Biochemist: What is the starting design, and how does it sit?

Structural biologist: It is a nanobody, numbered sequentially, against a viral DUF559 domain-containing protein.

Target: MAAKLSNVGQALQLLGFSYVTEHKFHPVRHWRFDYALPQLGIAIEYEGLYSKKSRHTSIKGFREDCRKYNEAALLGWVVIRVTNDMLKSGEVLDYLKKIQNVE

Starting nanobody: QVQLVESGGGLVQAGGSLRLSCAASESTLSSYNMGWFRQAPGPEREFVATITKSGGTAYYRNSVKGRFTISRDNAKNTVYLQMNNMKPEDTAVYYCAAIRYGGNIGAEYYDYWGQGTQVTVSS

Modelled complex:
Amino acid sequence: MAAKLSNVGQALQLLGFSYVTEHKFHPVRHWRFDYALPQLGIAIEYEGLYSKKSRHTSIKGFREDCRKYNEAALLGWVVIRVTNDMLKSGEVLDYLKKIQNVE
Amino acid sequence: QVQLVESGGGLVQAGGSLRLSCAASESTLSSYNMGWFRQAPGPEREFVATITKSGGTAYYRNSVKGRFTISRDNAKNTVYLQMNNMKPEDTAVYYCAAIRYGGNIGAEYYDYWGQGTQVTVSS
Repeated sequence: MAAKLSNVGQALQLLGFSYVTEHKFHPVRHWRFDYALPQLGIAIEYEGLYSKKSRHTSIKGFREDCRKYNEAALLGWVVIRVTNDMLKSGEVLDYLKKIQNVE
Repeated sequence: QVQLVESGGGLVQAGGSLRLSCAASESTLSSYNMGWFRQAPGPEREFVATITKSGGTAYYRNSVKGRFTISRDNAKNTVYLQMNNMKPEDTAVYYCAAIRYGGNIGAEYYDYWGQGTQVTVSS
């Protein structure tokens, strides 16, 4: 099924996940996850690449994201990264369904 | 079901040390990421430290880094908080908490909590 999704939150709602947005996970840094399932230790980050001024498209922004994801991994988080293509195609649902089956 | 019991609190002079313990009954702590939180007068429990279930990674609130050490002894089913060079601002009720997945600084996400132990640092 290729559901039309405007954001990751809609995908989470469609599959019945309890989630939070802008989830602070680090004791010092101001890092937040776009979406998180804290009960499962899973985060979902939306990777938007539409603007050359975006921190996602700069070398500095990329390095900072690497630090963020490394620290998240060391804290025991599983971070799923979702691109616009994965959202529009419905591919994001395939990854989220696998979360439901790991329990 | 995890039942957590803290011990080791008390009165200490500024610059002194205390070691808190958190023991579990009925379940092994090796399946849980563990955290220490504290509550001074005010509305919120403040993150202090966390240690992963593997014991390989620990994180600290910046104000306690270098002074406090979280550790775990899975054979004794116990988590510790060694508090050195204590300051009056460390005065609080200290809580041990457990969560199965992902280290978290948000107290509201922890599933299991102890009853707390009072720590008072006098000048």

Its CDR2 rests on the target's helical Glu71, Leu74 and Leu75, and joins framework Phe47 against the target's Pro27. CDR3 covers target residues His23 to Pro27, Pro38, Leu40 and Trp77. All structures and outcomes here come from computation, not measurement.

Biochemist: Take N33S+A58T+I99V. The binder's Asn33 in CDR1 and Ile99 in CDR3 graze the target's Leu75 and Pro38, respectively; Ala58 in CDR2 has no steady partner. Is predicted binding impaired?

Structural biologist: Yes, impaired, with no reliable pose. Such light contacts don't explain why. The starting design remains our template, the best so far.

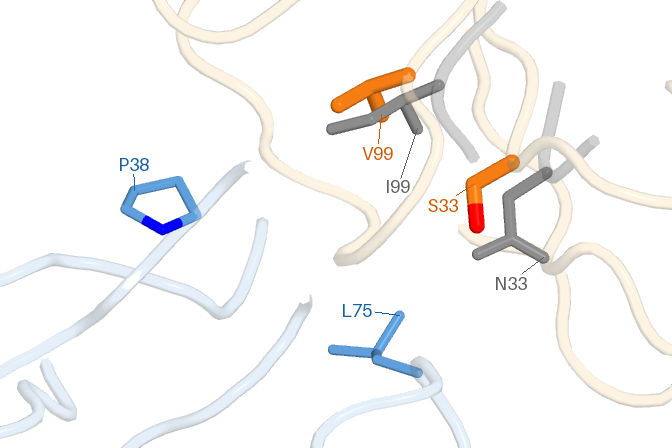
N33S and I99V near target Leu75 and Pro38, with old side chains gray, new ones orange and target residues blue. The close-ups each come from a single predicted structure, whose polar contacts are dashed; the text counts only contacts that most of the models share.

Biochemist: In G102F+Y109I, both in CDR3, Gly102 brushes target Gly41 and Leu75 to Trp77, while Tyr109 packs against target His23 and Pro38. Is this variant a tighter or looser binder?

Structural biologist: Looser, by prediction, and its placement is uncertain. Phenylalanine may crowd the glycine's space, or isoleucine may cover less than tyrosine. Neither edit stays.

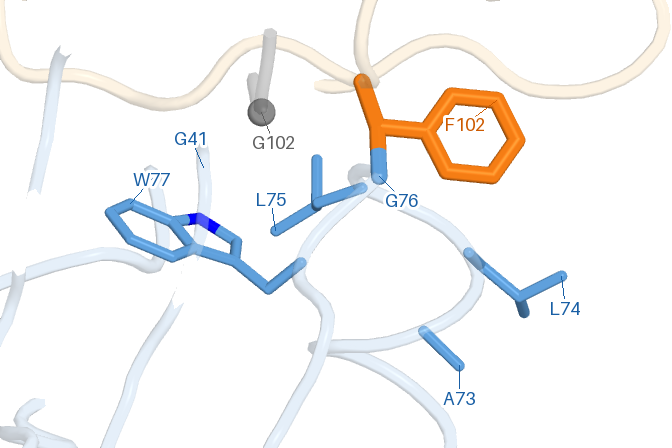
G102F beside target Gly41, Leu75, Gly76 and Trp77.

Biochemist: G102T+N104E changes that same glycine and Asn104, which hydrogen-bonds to target His23. Does it bind more tightly than the template?

Structural biologist: Yes, more tightly in the model, so it becomes the template. Thr102 packs against target Gly41, Gly76 and Trp77; Glu104 keeps the His23 bond and also meets Trp77. The binder's Thr57 gains a bond to the target's Leu74 backbone, although Gly103 loses one to Trp77. Both new side chains plausibly fill spare room.

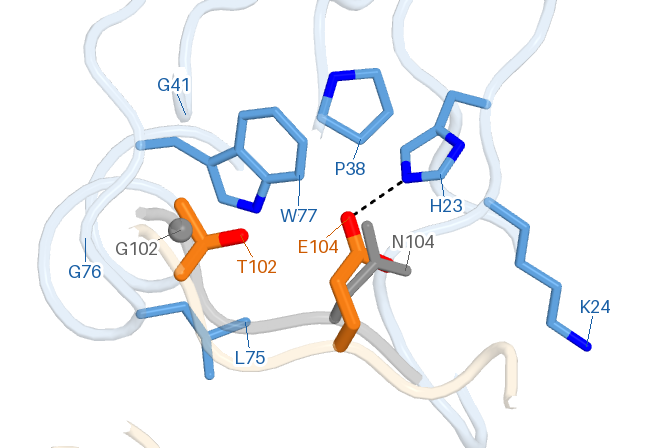
G102T and N104E with target His23, Gly41, Gly76 and Trp77.

Biochemist: T52V+Y109W alters Thr52 in CDR2, resting on target Leu75, and Tyr109, on His23 and Pro38. Does binding suffer?

Structural biologist: Yes, severely in the prediction, so we keep the template. No dependable pose emerges to show which edit matters.

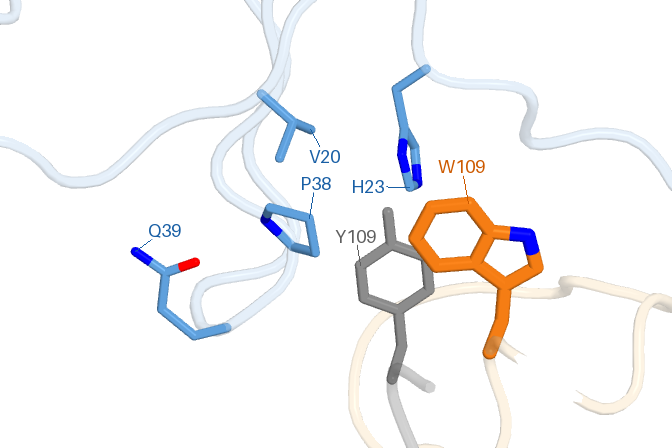
Y109W near target Val20, His23 and Pro38.

Biochemist: Y59E+Y109W pairs that tryptophan with an edit at CDR2's Tyr59, which touches target His26, Pro27 and Leu75 and hydrogen-bonds to Glu71. Tighter or looser?

Structural biologist: Far looser, as modelled, with no clear docking. Placing an acid near Glu71 might cost something in this template, but that edit isn't isolated.

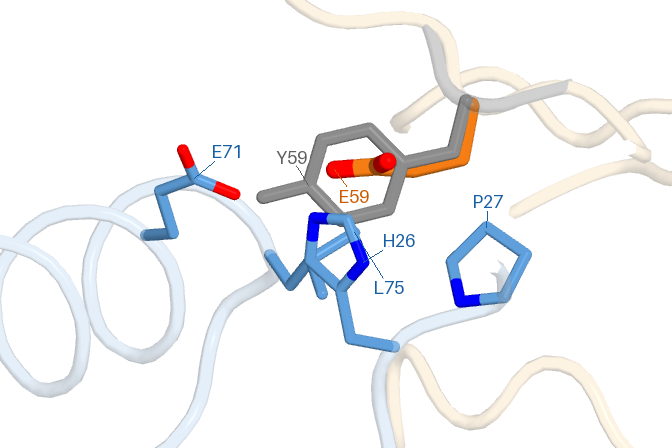
Y59E overlaid on the template's pose, near target Pro27 and Glu71.

Biochemist: In E104L+I105N, Glu104 contacts target His23 and Trp77, and Ile105 lies along target Lys24 to Pro27. Is binding any tighter?

Structural biologist: No, it is predicted to be much weaker, without a settled pose. Leucine's side chain cannot hydrogen-bond, and polar asparagine probably suits isoleucine's packing site poorly.

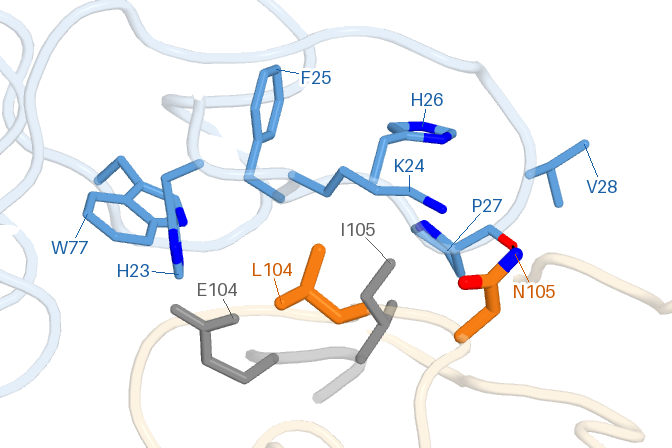
E104L and I105N beside target His23 to Pro27 and Trp77.

Biochemist: T52V+Y101F+Y109W revisits Thr52, on target Leu75, and Tyr109, on His23 and Pro38, adding CDR3's Tyr101, on Gln39 and Leu40. Is binding impaired?

Structural biologist: Yes, heavily, by prediction, and the pose is unresolved. Removing the hydroxyl at 101 doesn't rescue the other two edits.

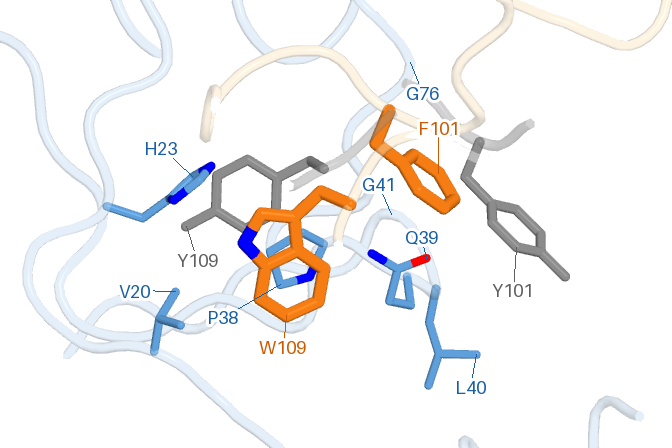
Y101F and Y109W overlaid on the template's pose, near target Pro38, Gln39 and Leu40.

Biochemist: In T52S+G103F+E104L, Thr52 touches target Leu75, Gly103 bonds backbone to backbone with that leucine, and Glu104 meets His23 and Trp77. Tighter or looser?

Structural biologist: Far looser in the model, with no trustworthy placement. A ring at 103 may obstruct the close backbone approach, and leucine again forfeits the His23 bond.

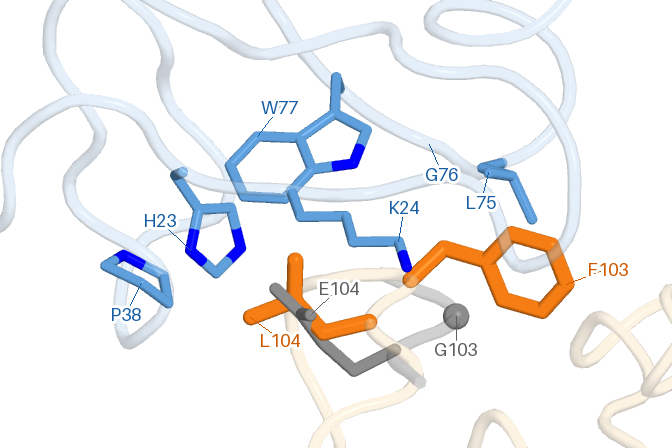
G103F and E104L overlaid on the template's pose, near target His23 and Leu75.

Biochemist: Y101I+D111E replaces Tyr101, on target Gln39 and Leu40, and CDR3's Asp111, which lacks a steady contact. Does it bind more tightly?

Structural biologist: No, much less tightly, as computed, and no firm pose appears. Isoleucine's branching close to the backbone may fit poorly here.

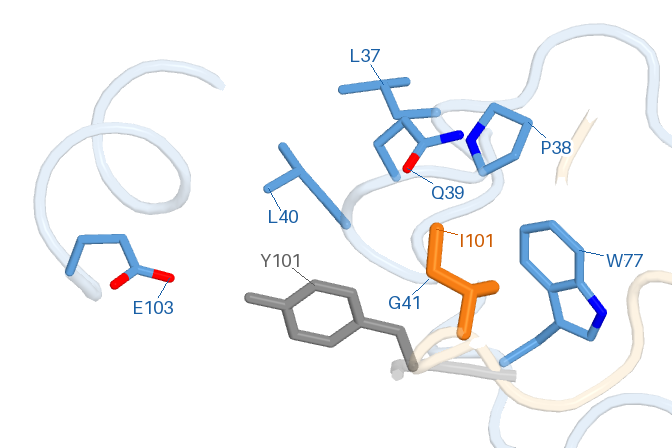
Y101I overlaid on the template's pose, near target Gln39 and Leu40.

Biochemist: T52V+Y101F+G106M changes Thr52, on target Leu75, Tyr101, on Gln39 and Leu40, and CDR3's Gly106, with no steady partner. Is binding impaired?

Structural biologist: Not at all; predicted binding is enhanced, and this becomes the template. Val52 and Phe101 keep their predecessors' partners, and Met106 skims target His23 and Lys24, though the Thr57 bond and Glu104's Trp77 contact go. Nonpolar side chains plausibly suit the two leucines. The earlier triple with T52V+Y101F differs only at 106 and 109, so those positions account for the contrast.

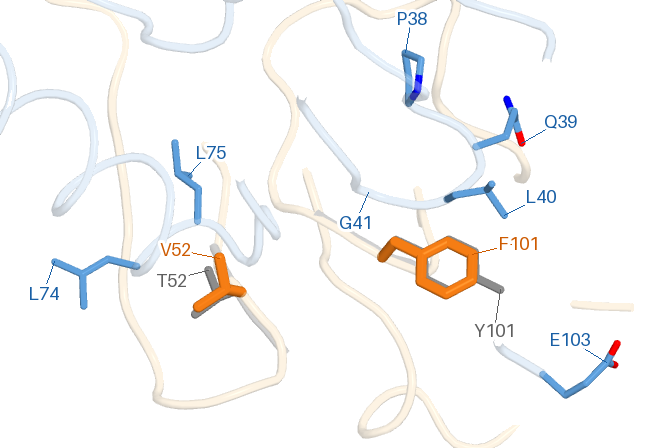
T52V and Y101F with target Leu75, Gln39 and Leu40.

Biochemist: In V52P+Y59M+F101Y, Val52 touches target Leu75, Tyr59 spans His26, Pro27, Glu71 and Leu75, and Phe101 meets Gln39 and Leu40. Tighter or looser?

Structural biologist: Much looser, by prediction, without a credible pose. Proline might distort CDR2, though the other edits could contribute.

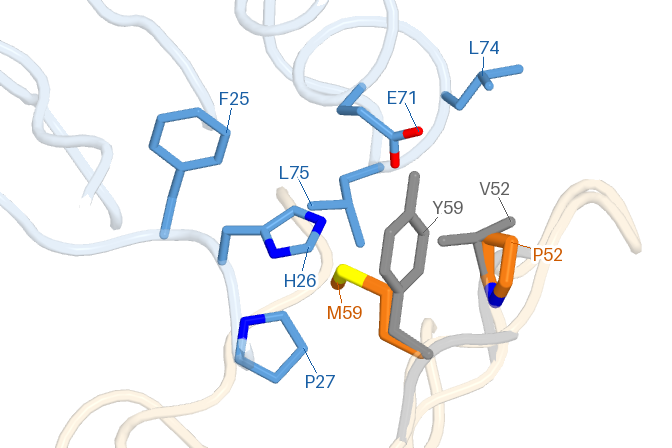
V52P and Y59M overlaid on the template's pose, near target Pro27, Glu71 and Leu75.

Biochemist: F101S+D111E replaces Phe101, on target Gln39 and Leu40, and Asp111, now grazing Gln39. Is binding tighter than the template's?

Structural biologist: Yes, tighter in the model, and both edits carry forward. Ser101 retains those partners and hydrogen-bonds to the target's Pro38 backbone, while Glu111 has no steady contact. The new bond may compensate for the missing ring.

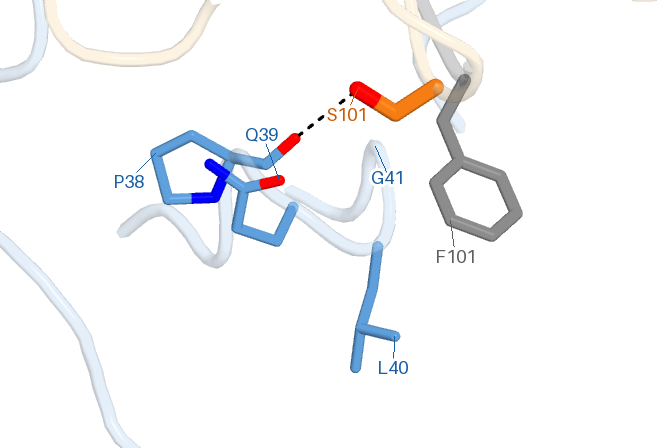
F101S beside target Pro38, Gln39 and Leu40.

Biochemist: Y59D+Y109R removes two tyrosines, one on target His26, Pro27, Glu71 and Leu75, the other on His23 and Pro38. Does binding suffer?

Structural biologist: Yes, predicted binding drops sharply, leaving no convincing pose. Aspartate may be too short to preserve the packing, and arginine may suit Pro38 less than a ring does.

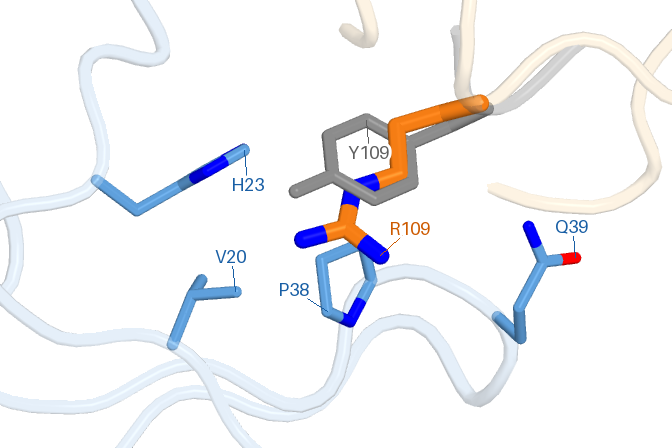
Y109R overlaid on the template's pose, near target His23 and Pro38.

Biochemist: Y59E+S101F+Y109W changes those same tyrosines, along with Ser101 and its bond to the target's Pro38 backbone. Tighter or looser?

Structural biologist: Tighter, as modelled, making it the template. Glu59 packs against target His26, Pro27 and Leu75, despite the like charge of nearby Glu71. Phe101 covers Gln39 to Gly41, Trp109 meets Val20 and Pro38, and Thr57 regains its Leu74 bond while packing on Leu74 and Leu75. Broader packing may outweigh the repulsion. Y59E+Y109W fared poorly earlier, so its effect apparently depends on having some of Val52, Phe101, Met106 and Glu111.

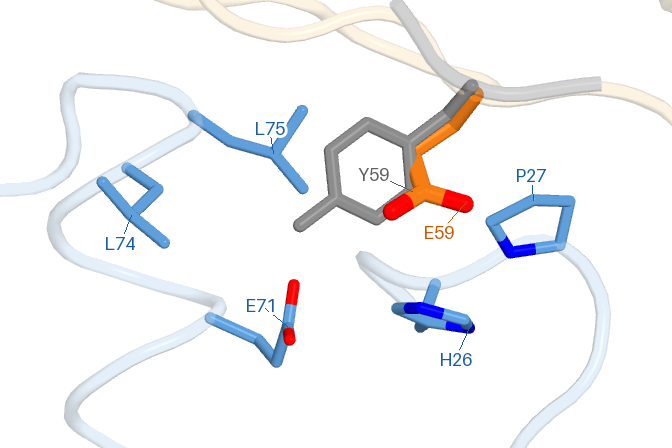
Y59E among target His26, Pro27, Glu71 and Leu75.

Biochemist: In E104G+I105P+M106F, Glu104 bonds to target His23, Ile105 lines Lys24 to Pro27, and Met106 brushes His23 and Lys24. Does it bind more tightly?

Structural biologist: No, far less tightly by prediction, with the placement undetermined. Glycine gives up the side-chain bond, and proline may reshape CDR3.

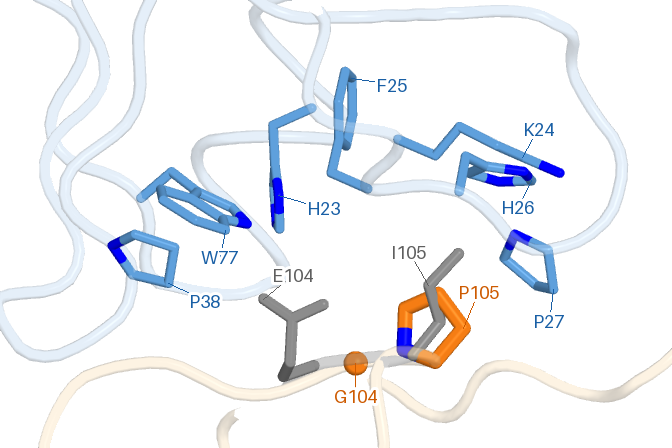
E104G and I105P overlaid on the template's pose, beside target His23 to Pro27.

Biochemist: F101Y+G103R+W109L alters Phe101, on target Gln39 to Gly41, Gly103, bonded to Leu75, and Trp109, on Val20 and Pro38. Is binding impaired?

Structural biologist: Yes, greatly in the model, and no pose is secure. Arginine may crowd the backbone bond, while leucine offers less surface than tryptophan.

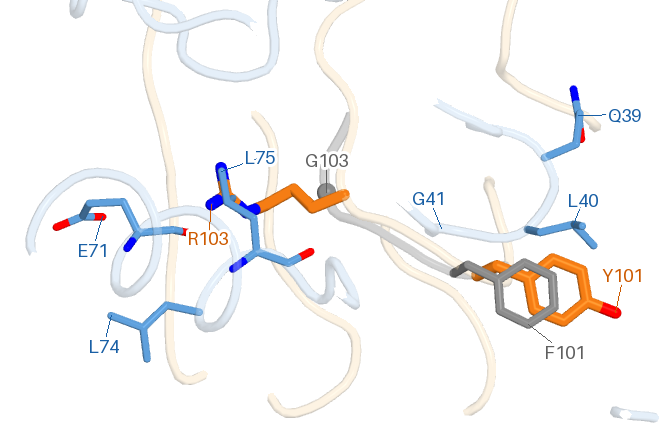
F101Y and G103R overlaid on the template's pose, near target Leu40 and Leu75.

Biochemist: Which design comes out best overall?

Structural biologist: The one carrying T52V+Y59E+Y101F+G102T+N104E+G106M+Y109W+D111E. It is predicted to bind far better than the start, with moderate confidence in its interface.

Final nanobody: QVQLVESGGGLVQAGGSLRLSCAASESTLSSYNMGWFRQAPGPEREFVATIVKSGGTAEYRNSVKGRFTISRDNAKNTVYLQMNNMKPEDTAVYYCAAIRFTGEIMAEWYEYWGQGTQVTVSS

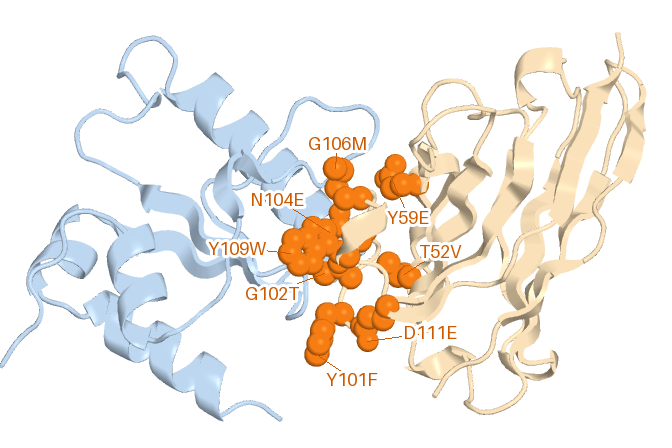
The final complex, with the target pale blue, the binder pale orange and changed side chains as orange spheres.

Biochemist: What does this target want from a binder?

Structural biologist: The predictions favor covering the target's Leu74, Leu75 and Pro27 with the binder's Phe47, Val52, Thr57 and a long side chain at 59, either tyrosine or, in a suitable background, glutamate. In CDR3 they favor phenylalanine or serine at 101 by target Gln39 and Leu40, compact threonine at 102, glycine at 103 for the Leu75 backbone bond, a hydrogen-bonding partner for His23 at 104, hydrophobic isoleucine at 105 and an aromatic at 109 over Pro38.

They argue against bulk at 102 or 103, proline at 52 or 105, and losing the polar group at 104 or the ring at 109. Because every variant combines edits, these are inferences, and an edit that disappoints in one template can suit another.